The starting design is a nanobody that sits against the helices and neighbouring loops of the UPF0235 protein GX547_10685, from the PVC group of bacteria. Every pose and binding outcome here comes from computation, and none from measurement.

Target sequence: MPGETPQLAITARPGGIELRVKVVPGASRSRLAGRLGDALKVAVAAPPEGGKANAALIELLASALGVKRADVAVVSGHGNPLKRVSVNGISVADARARLSGAE

Starting nanobody: QVQLVESGGGLVRTGGSLRLSCAASGSISSNNLMKWYRQAPGLQREWIATIPSTGLILYASSVEGRFTGSRENEETVYLYLNNLEPEDTAVYYCEVLDLSTSQRYWGQGTQVTVSS

A model of the two together, with the target as the first chain:
């Protein structure tokens, strides 16, 4: 039923935000793929091997949120498709606005 | 205060192209998000693209590869619609979110009709 899912869970942290991301590897192209529960679903055009998928995720999120690659880090779940990701240099409101529609 | 005017809609045949424009007038900050939506008869409004002041332009999967957004300046964006299909028939709306004030503004829309 539409409207039952919570919003994307984006939380404030010093200097930025944190959000949860579900990674779908092996896509034909890297893109934001909507939402799974309160996590952002991200398809990446990289194999599931943790390092390659994480690098593709970081690059895509940095571009989508208008920050540098150095501002994005996987903080937990490096080998897990469900990850926590930190992003410096952006507010919760700005991140939510940029991701709205694509989530 | 801020007024948005979409233009460039029209009637085209399948496979055709159009350029839509959205121009904001009035005072809007350089830190803004301009978005395109569309609404076909009887359907919910569908997000199409987000054109931020900085960063990647995002597209809905239904139009990625066929539609291209661009930003001319802080107040004007375009949406190039290529390889149009009858399912692209809709009223196309522009929204701007001023990130400095959190104010949202909508245009009145421009009709795109794709005939077979």
């Amino acid at each position: 039923m539409p409207g039952e899912t919570p919003q994307l869970a984006i939380t404030a942290r010093p200097g930025g935000i944190e959000l949860r991301v579900k990674v779908v590897p092996g896509a034909s192209r890297s893109r934001l793929a909507g939402r799974l529960g309160d996590a952002l679903k991200v398809a990446v055009a990289a194999p599931p091997e943790g390092g390659k998928a994480n690098a593709a995720l970081i690059e895509l999120l940095a571009s989508a949120l208008g920050v540098k690659r150095a501002d994005v880090a996987v903080v937990s779940g490096h080998g897990n498709p469900l990850k926590r990701v930190s992003v410096n240099g952006i507010s919760v409101a700005d991140a939510r606005a940029r991701l709205s529609g694509a989530e | 205060q801020v007024q948005l005017v979409e233009s460039g809609g029209g009637l085209v045949r399948t496979g055709g192209s159009l350029r839509l424009s959205c121009a904001a007038s009035g005072s809007i900050s350089s830190n803004n998000l301009m978005k395109w939506y569309r609404q076909a008869p009887g359907l919910q409004r569908e997000w199409i693209a987000t054109i931020p002041s900085t960063g990647l332009i995002l597209y809905a999967s239904s139009v990625e590869g066929r539609f291209t957004g661009s930003r001319e300046n802080e107040e004007t964006v375009y949406l190039y619609l290529n390889n149009l299909e009858p399912e692209d028939t809709a009223v196309y709306y522009c929204e701007v979110l001023d990130l400095s004030t959190s104010q949202r503004y909508w245009g009145q829309g421009t009709q795109v009709t794709v005939s077979s």

Residues are numbered sequentially along each chain, not by an antibody scheme. In the binder's CDR1, L33 lies against target A97 and R98, while K35 hydrogen-bonds to the backbone of A97. In CDR2, T54 hydrogen-bonds to target R98, L56 makes a backbone hydrogen bond with target S63, and L58 rests on target L32. From the framework, W47 covers target G101 and A102, and E64 forms a salt bridge with target R29. Each variant is compared with the parent sequence, the best design up to that point.

What happens when G55→V adds a branched side chain to the binder's CDR2?

Prediction: The variant ranks worse. The glycine only grazes target S63, G66 and R98, yet with valine the binder has no reliable pose. Glycine may matter for its small size or for the backbone angles it allows.

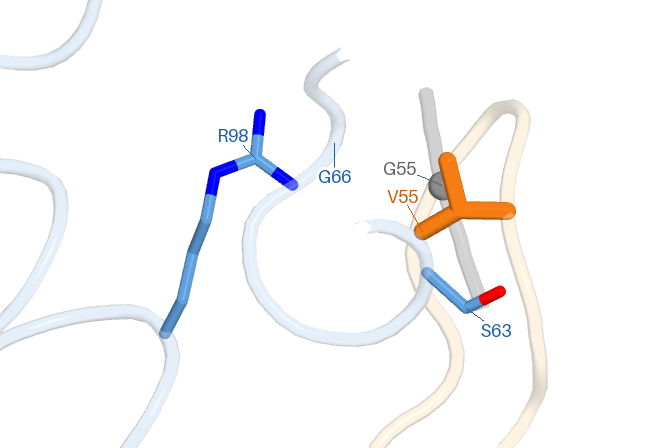
G55→V near target S63, G66 and R98, with the old side chain in gray, the new one in orange and target residues in blue. Only one of the repeated predictions is pictured each time, with dashes for its possible hydrogen bonds; the discussion ignores those that don't recur across predictions.

Nearby in CDR2, how does P52→E fare?

Prediction: It ranks lower. The proline brushes target R98, so a salt bridge might seem within reach, but the glutamate variant finds no settled placement. The proline's ring may help shape the loop.

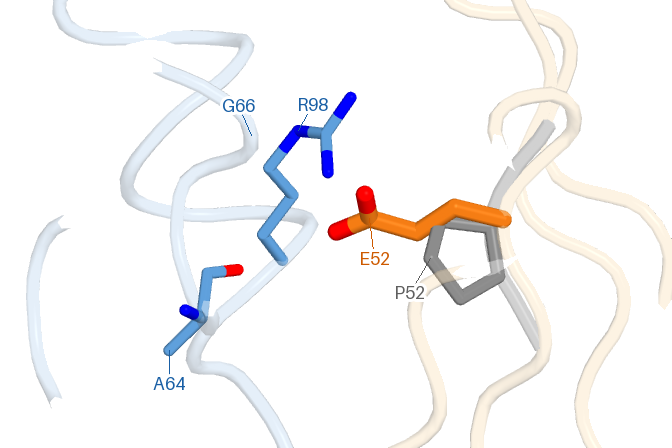
P52→E laid onto the parent's pose, with target A64, G66 and R98.

What does a long, positive side chain do in the binder, with G55→R?

Prediction: This variant ranks below the parent sequence. Glycine's light contact with target S63, G66 and R98 gives way to an uncertain pose. Arginine and valine differ greatly in chemistry, which suggests that the shared problem is losing glycine.

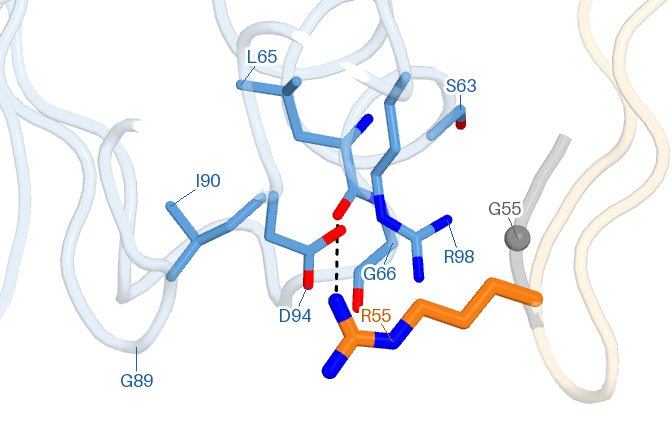
G55→R with target S63, L65, G66, G89, I90, D94 and R98.

And if K35→E reverses a charge in the binder's CDR1?

Prediction: The reversal ranks worse. Lysine donates a hydrogen bond to the backbone of target A97. A charged glutamate cannot donate to a backbone carbonyl, which may be why no dependable pose emerges.

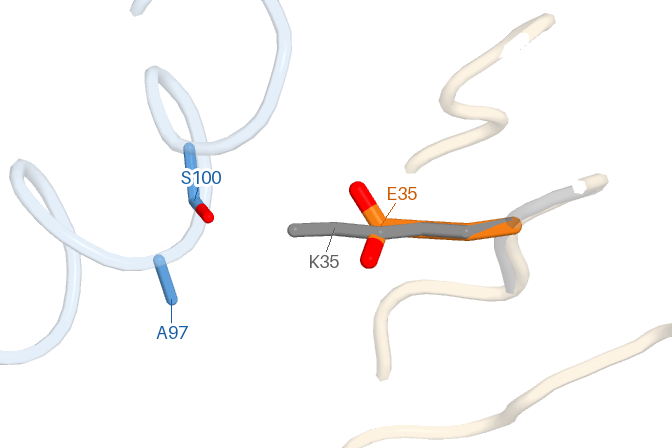
K35→E laid onto the parent's pose, with target A97 and S100.

What comes of L58→H, which puts a polar ring in CDR2?

Prediction: The variant ranks about level with the parent sequence, which stays in place. The pose shifts, and where leucine lies on target L32, histidine meets target L60 and A64 and hydrogen-bonds to S63. Binder L99 gains contact with target R98, but binder L33 leaves target A97, and binder T54 and L56 lose their backbone hydrogen bonds to target R98 and S63. Gains and losses appear to cancel.

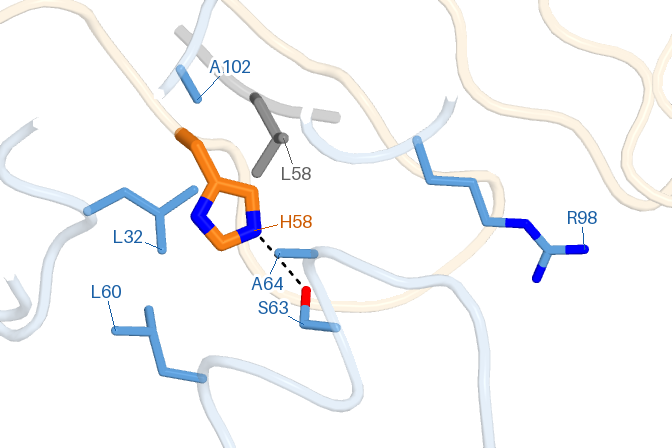
L58→H with target L32, L60, S63, A64, R98 and A102.

How about an acid at the same binder position, L58→E?

Prediction: Glutamate ranks lower. Leucine's nonpolar contact with target L32 is gone, and the binder cannot be placed with confidence. This patch seems to accept a ring that can stay neutral more readily than a negative charge.

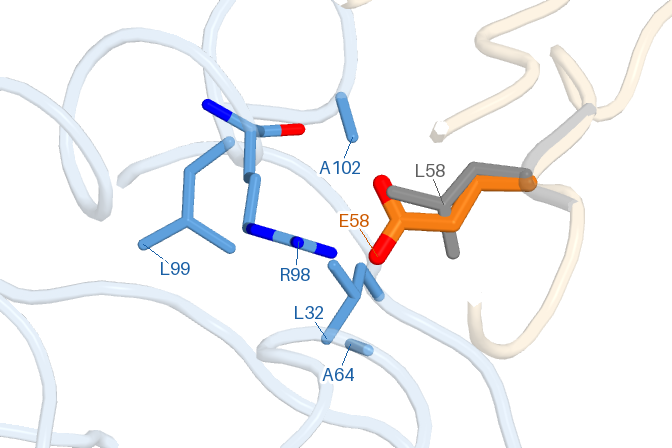
L58→E laid onto the parent's pose, with target L32, A64, R98, L99 and A102.

Where does K35→V, a short nonpolar replacement in CDR1, leave the design?

Prediction: It ranks worse, with no well-defined pose. Valine has neither the reach nor the amino group that lysine uses to bond to the backbone of target A97, so avoiding a negative charge is apparently not enough.

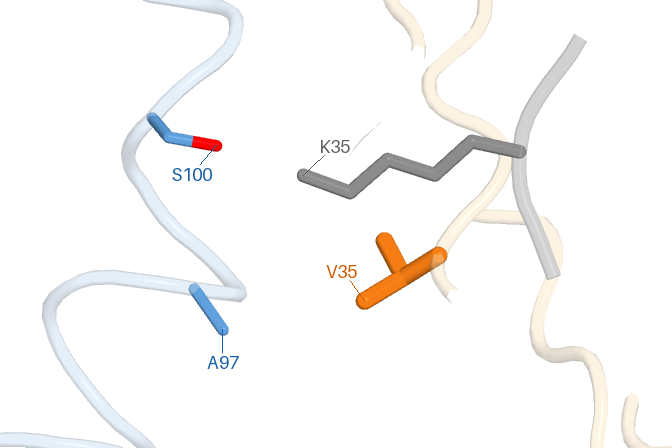
K35→V with target A97 and S100.

What is the effect of P52→R in the binder's CDR2?

Prediction: The variant ranks lower than the parent sequence. Proline's faint contact with target R98 is replaced by no stable arrangement. Since both charges fare poorly here, size or loop shape is a likelier cause than the sign of the charge.

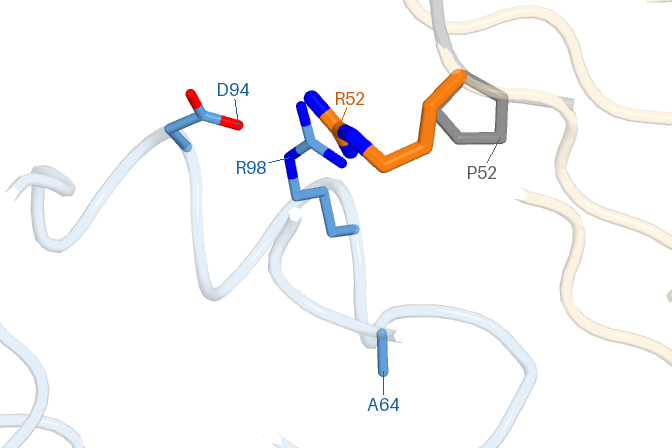
P52→R laid onto the parent's pose, with target A64, D94 and R98.

Turning to the binder's CDR3, what does S102→R do?

Prediction: It ranks better and becomes the parent sequence. The serine has no lasting contact with the target, whereas arginine forms a salt bridge with target D94, on a helix. Its length and positive charge probably let it reach a partner that serine cannot.

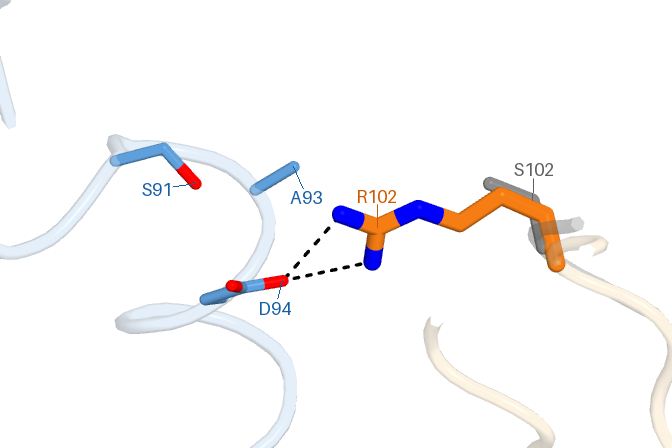
S102→R with target S91, A93 and D94.

On this new parent, how does G55→P in CDR2 compare?

Prediction: Proline ranks worse. The glancing contacts of glycine with target S63, G66 and R98 again give way to an unresolved pose. Proline both adds bulk and restricts the backbone, so it fits either explanation for the preference for glycine.

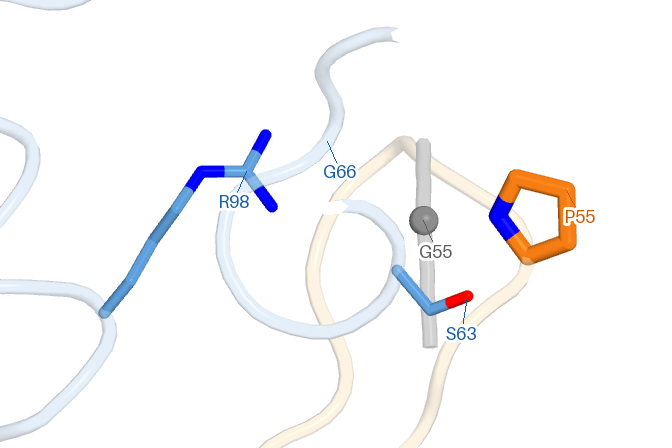
G55→P laid onto the parent's pose, with target S63, G66 and R98.

What if R102→F gives the binder's CDR3 an aromatic ring?

Prediction: The variant ranks lower. Phenylalanine cannot keep the salt bridge to target D94, and the pose becomes uncertain. This supports the view that arginine contributes through its charge more than its bulk.

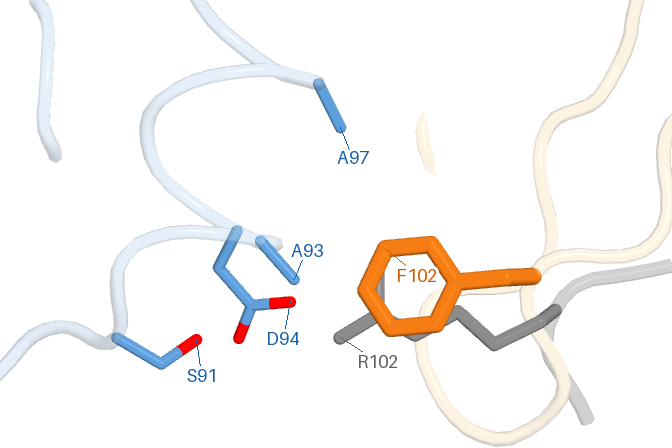
R102→F laid onto the parent's pose, with target S91, A93, D94 and A97.

How does the binder respond to a small hydroxyl side chain, with K35→T?

Prediction: It ranks far worse. In the current parent, lysine hydrogen-bonds to the backbone of both target A97 and S100, while threonine yields no credible pose. Threonine can donate a hydrogen bond, but it is uncharged and probably too short. Like glutamate and valine, it lacks a long arm with a positive tip.

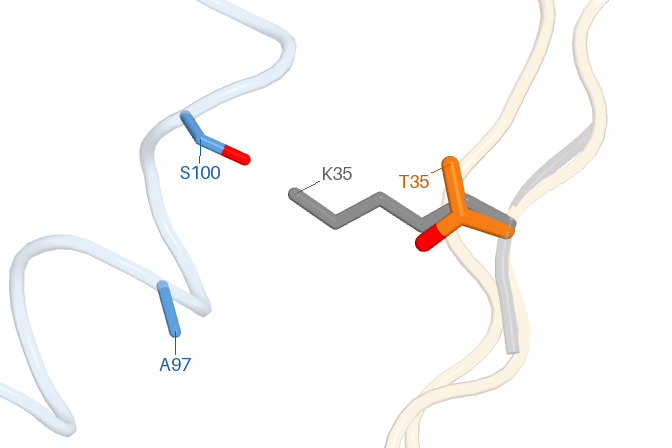
K35→T with target A97 and S100.

What follows from L99→F in the binder's CDR3?

Prediction: The variant ranks higher, and the edit is carried forward. Leucine only skims target D94 and A97, whereas phenylalanine presses against target G66 and R98 in a shifted pose. Binder K35 gains a hydrogen bond to the backbone of target R98, binder P52 settles on target S63, and binder L56 meets target E59, although binder L33 loses target A97. A flat ring suits the face of an arginine, but the benefit may come as much from the reseating as from the ring itself.

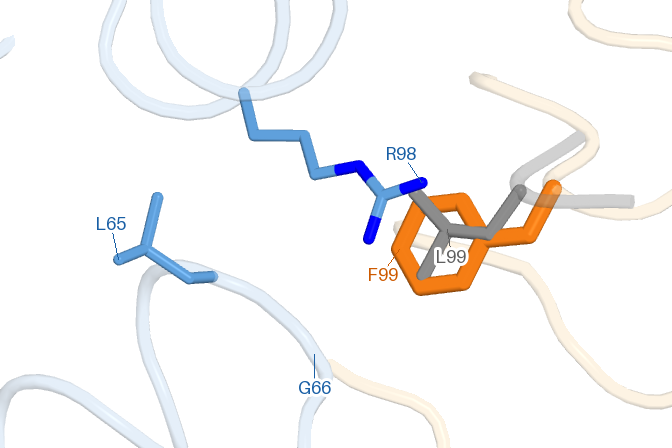
L99→F with the old binder laid onto the new pose, showing target L65, G66 and R98.

In CDR1, what happens when L33→Q trades a hydrocarbon for an amide?

Prediction: Glutamine ranks better and joins the parent sequence. It keeps leucine's packing against target R98 and adds hydrogen bonds to the backbone of target A64 and R98. Elsewhere, binder K35 gives up its bond to target A97, and binder L58 loses contact with target S63. The new bonds seem to outweigh those losses, as an amide can satisfy backbone groups that leucine can only cover.

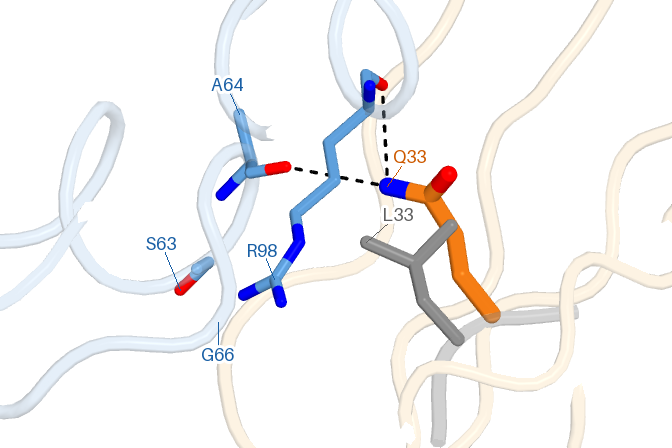
L33→Q with target S63, A64, G66 and R98.

With the binder seated this way, how does P52→E fare?

Prediction: It ranks far lower. The proline now rests against target S63, and with glutamate no trustworthy pose remains. The drop is larger than before, perhaps because the edit now removes a firm contact as well as a constraint on the loop.

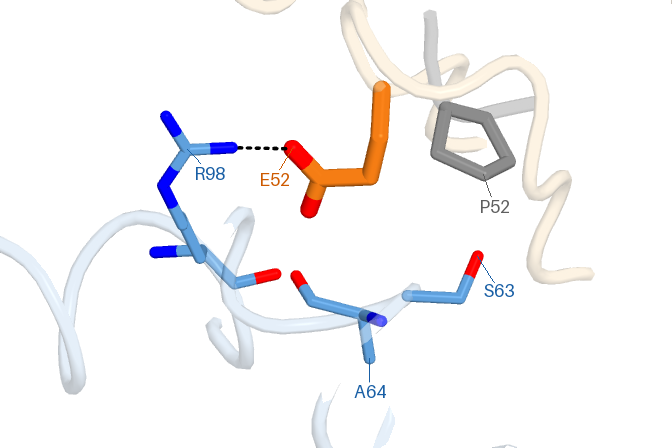
P52→E with target S63, A64 and R98.

What does trimming a CDR2 side chain with I57→A do?

Prediction: The variant ranks worse. Isoleucine makes only marginal contact with target S30, and alanine makes no consistent contact. So small a change at the interface does not explain the result, though isoleucine may support the binder's own loop.

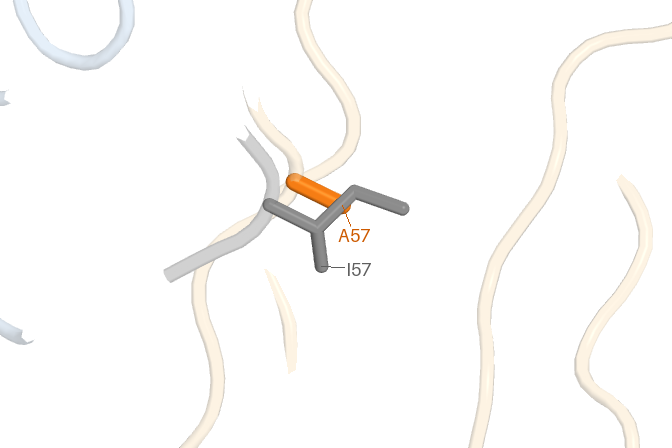
I57→A, with no target residue close enough to be drawn.

And how does the binder edit L58→E compare on the present parent?

Prediction: It ranks far below the parent sequence. Leucine now nestles among target L32, L60 and A64, and the glutamate variant has no convincing pose. Burying a carboxylate among these nonpolar side chains is probably costly.

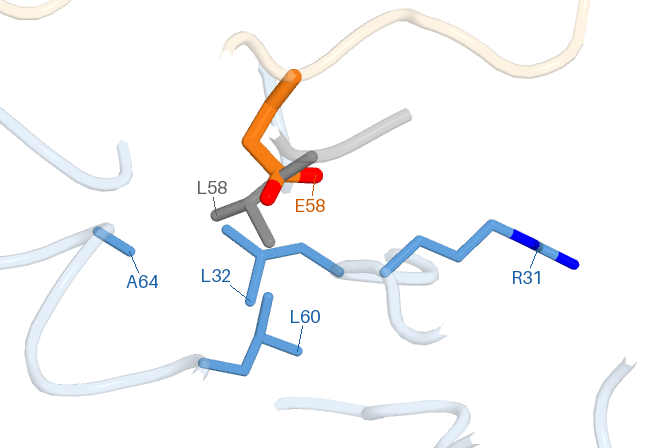
L58→E with target R31, L32, L60 and A64.

The best design overall carries S102→R, L99→F and L33→Q. It ranks far better than the starting design, and its predicted interface is confident.

Final nanobody: QVQLVESGGGLVRTGGSLRLSCAASGSISSNNQMKWYRQAPGLQREWIATIPSTGLILYASSVEGRFTGSRENEETVYLYLNNLEPEDTAVYYCEVLDFSTRQRYWGQGTQVTVSS

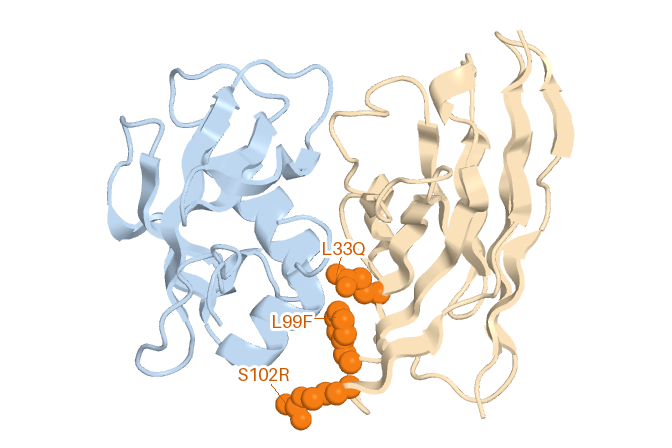
The final complex, with the target in pale blue, the binder in pale orange and the side chains that differ from the start as orange spheres.

What, then, does this target want from a binder? Around target R98, the predictions favor an aromatic ring at binder position 99 and hydrogen-bond donors that reach the target's backbone: glutamine at 33 for target A64 and R98, and lysine at 35 for target R98 and S100. They also favor a long, positive side chain at binder position 102 to pair with target D94. The nonpolar patch of target L32, L60 and A64 suits leucine at binder position 58, although histidine ranks about the same on the starting design. In the binder's CDR2, the predictions favor keeping P52, G55 and I57.

The binder's framework also takes part in the modelled interface, with Y37 and W47 against the target loop around G101 and E64 paired with target R31, but no variant tests these positions. The edits to avoid, by these predictions, are an acid at binder position 58, a charge at 52, a side chain at 55, shortening 57, a short or acidic residue at 35, and giving up the salt bridge at 102.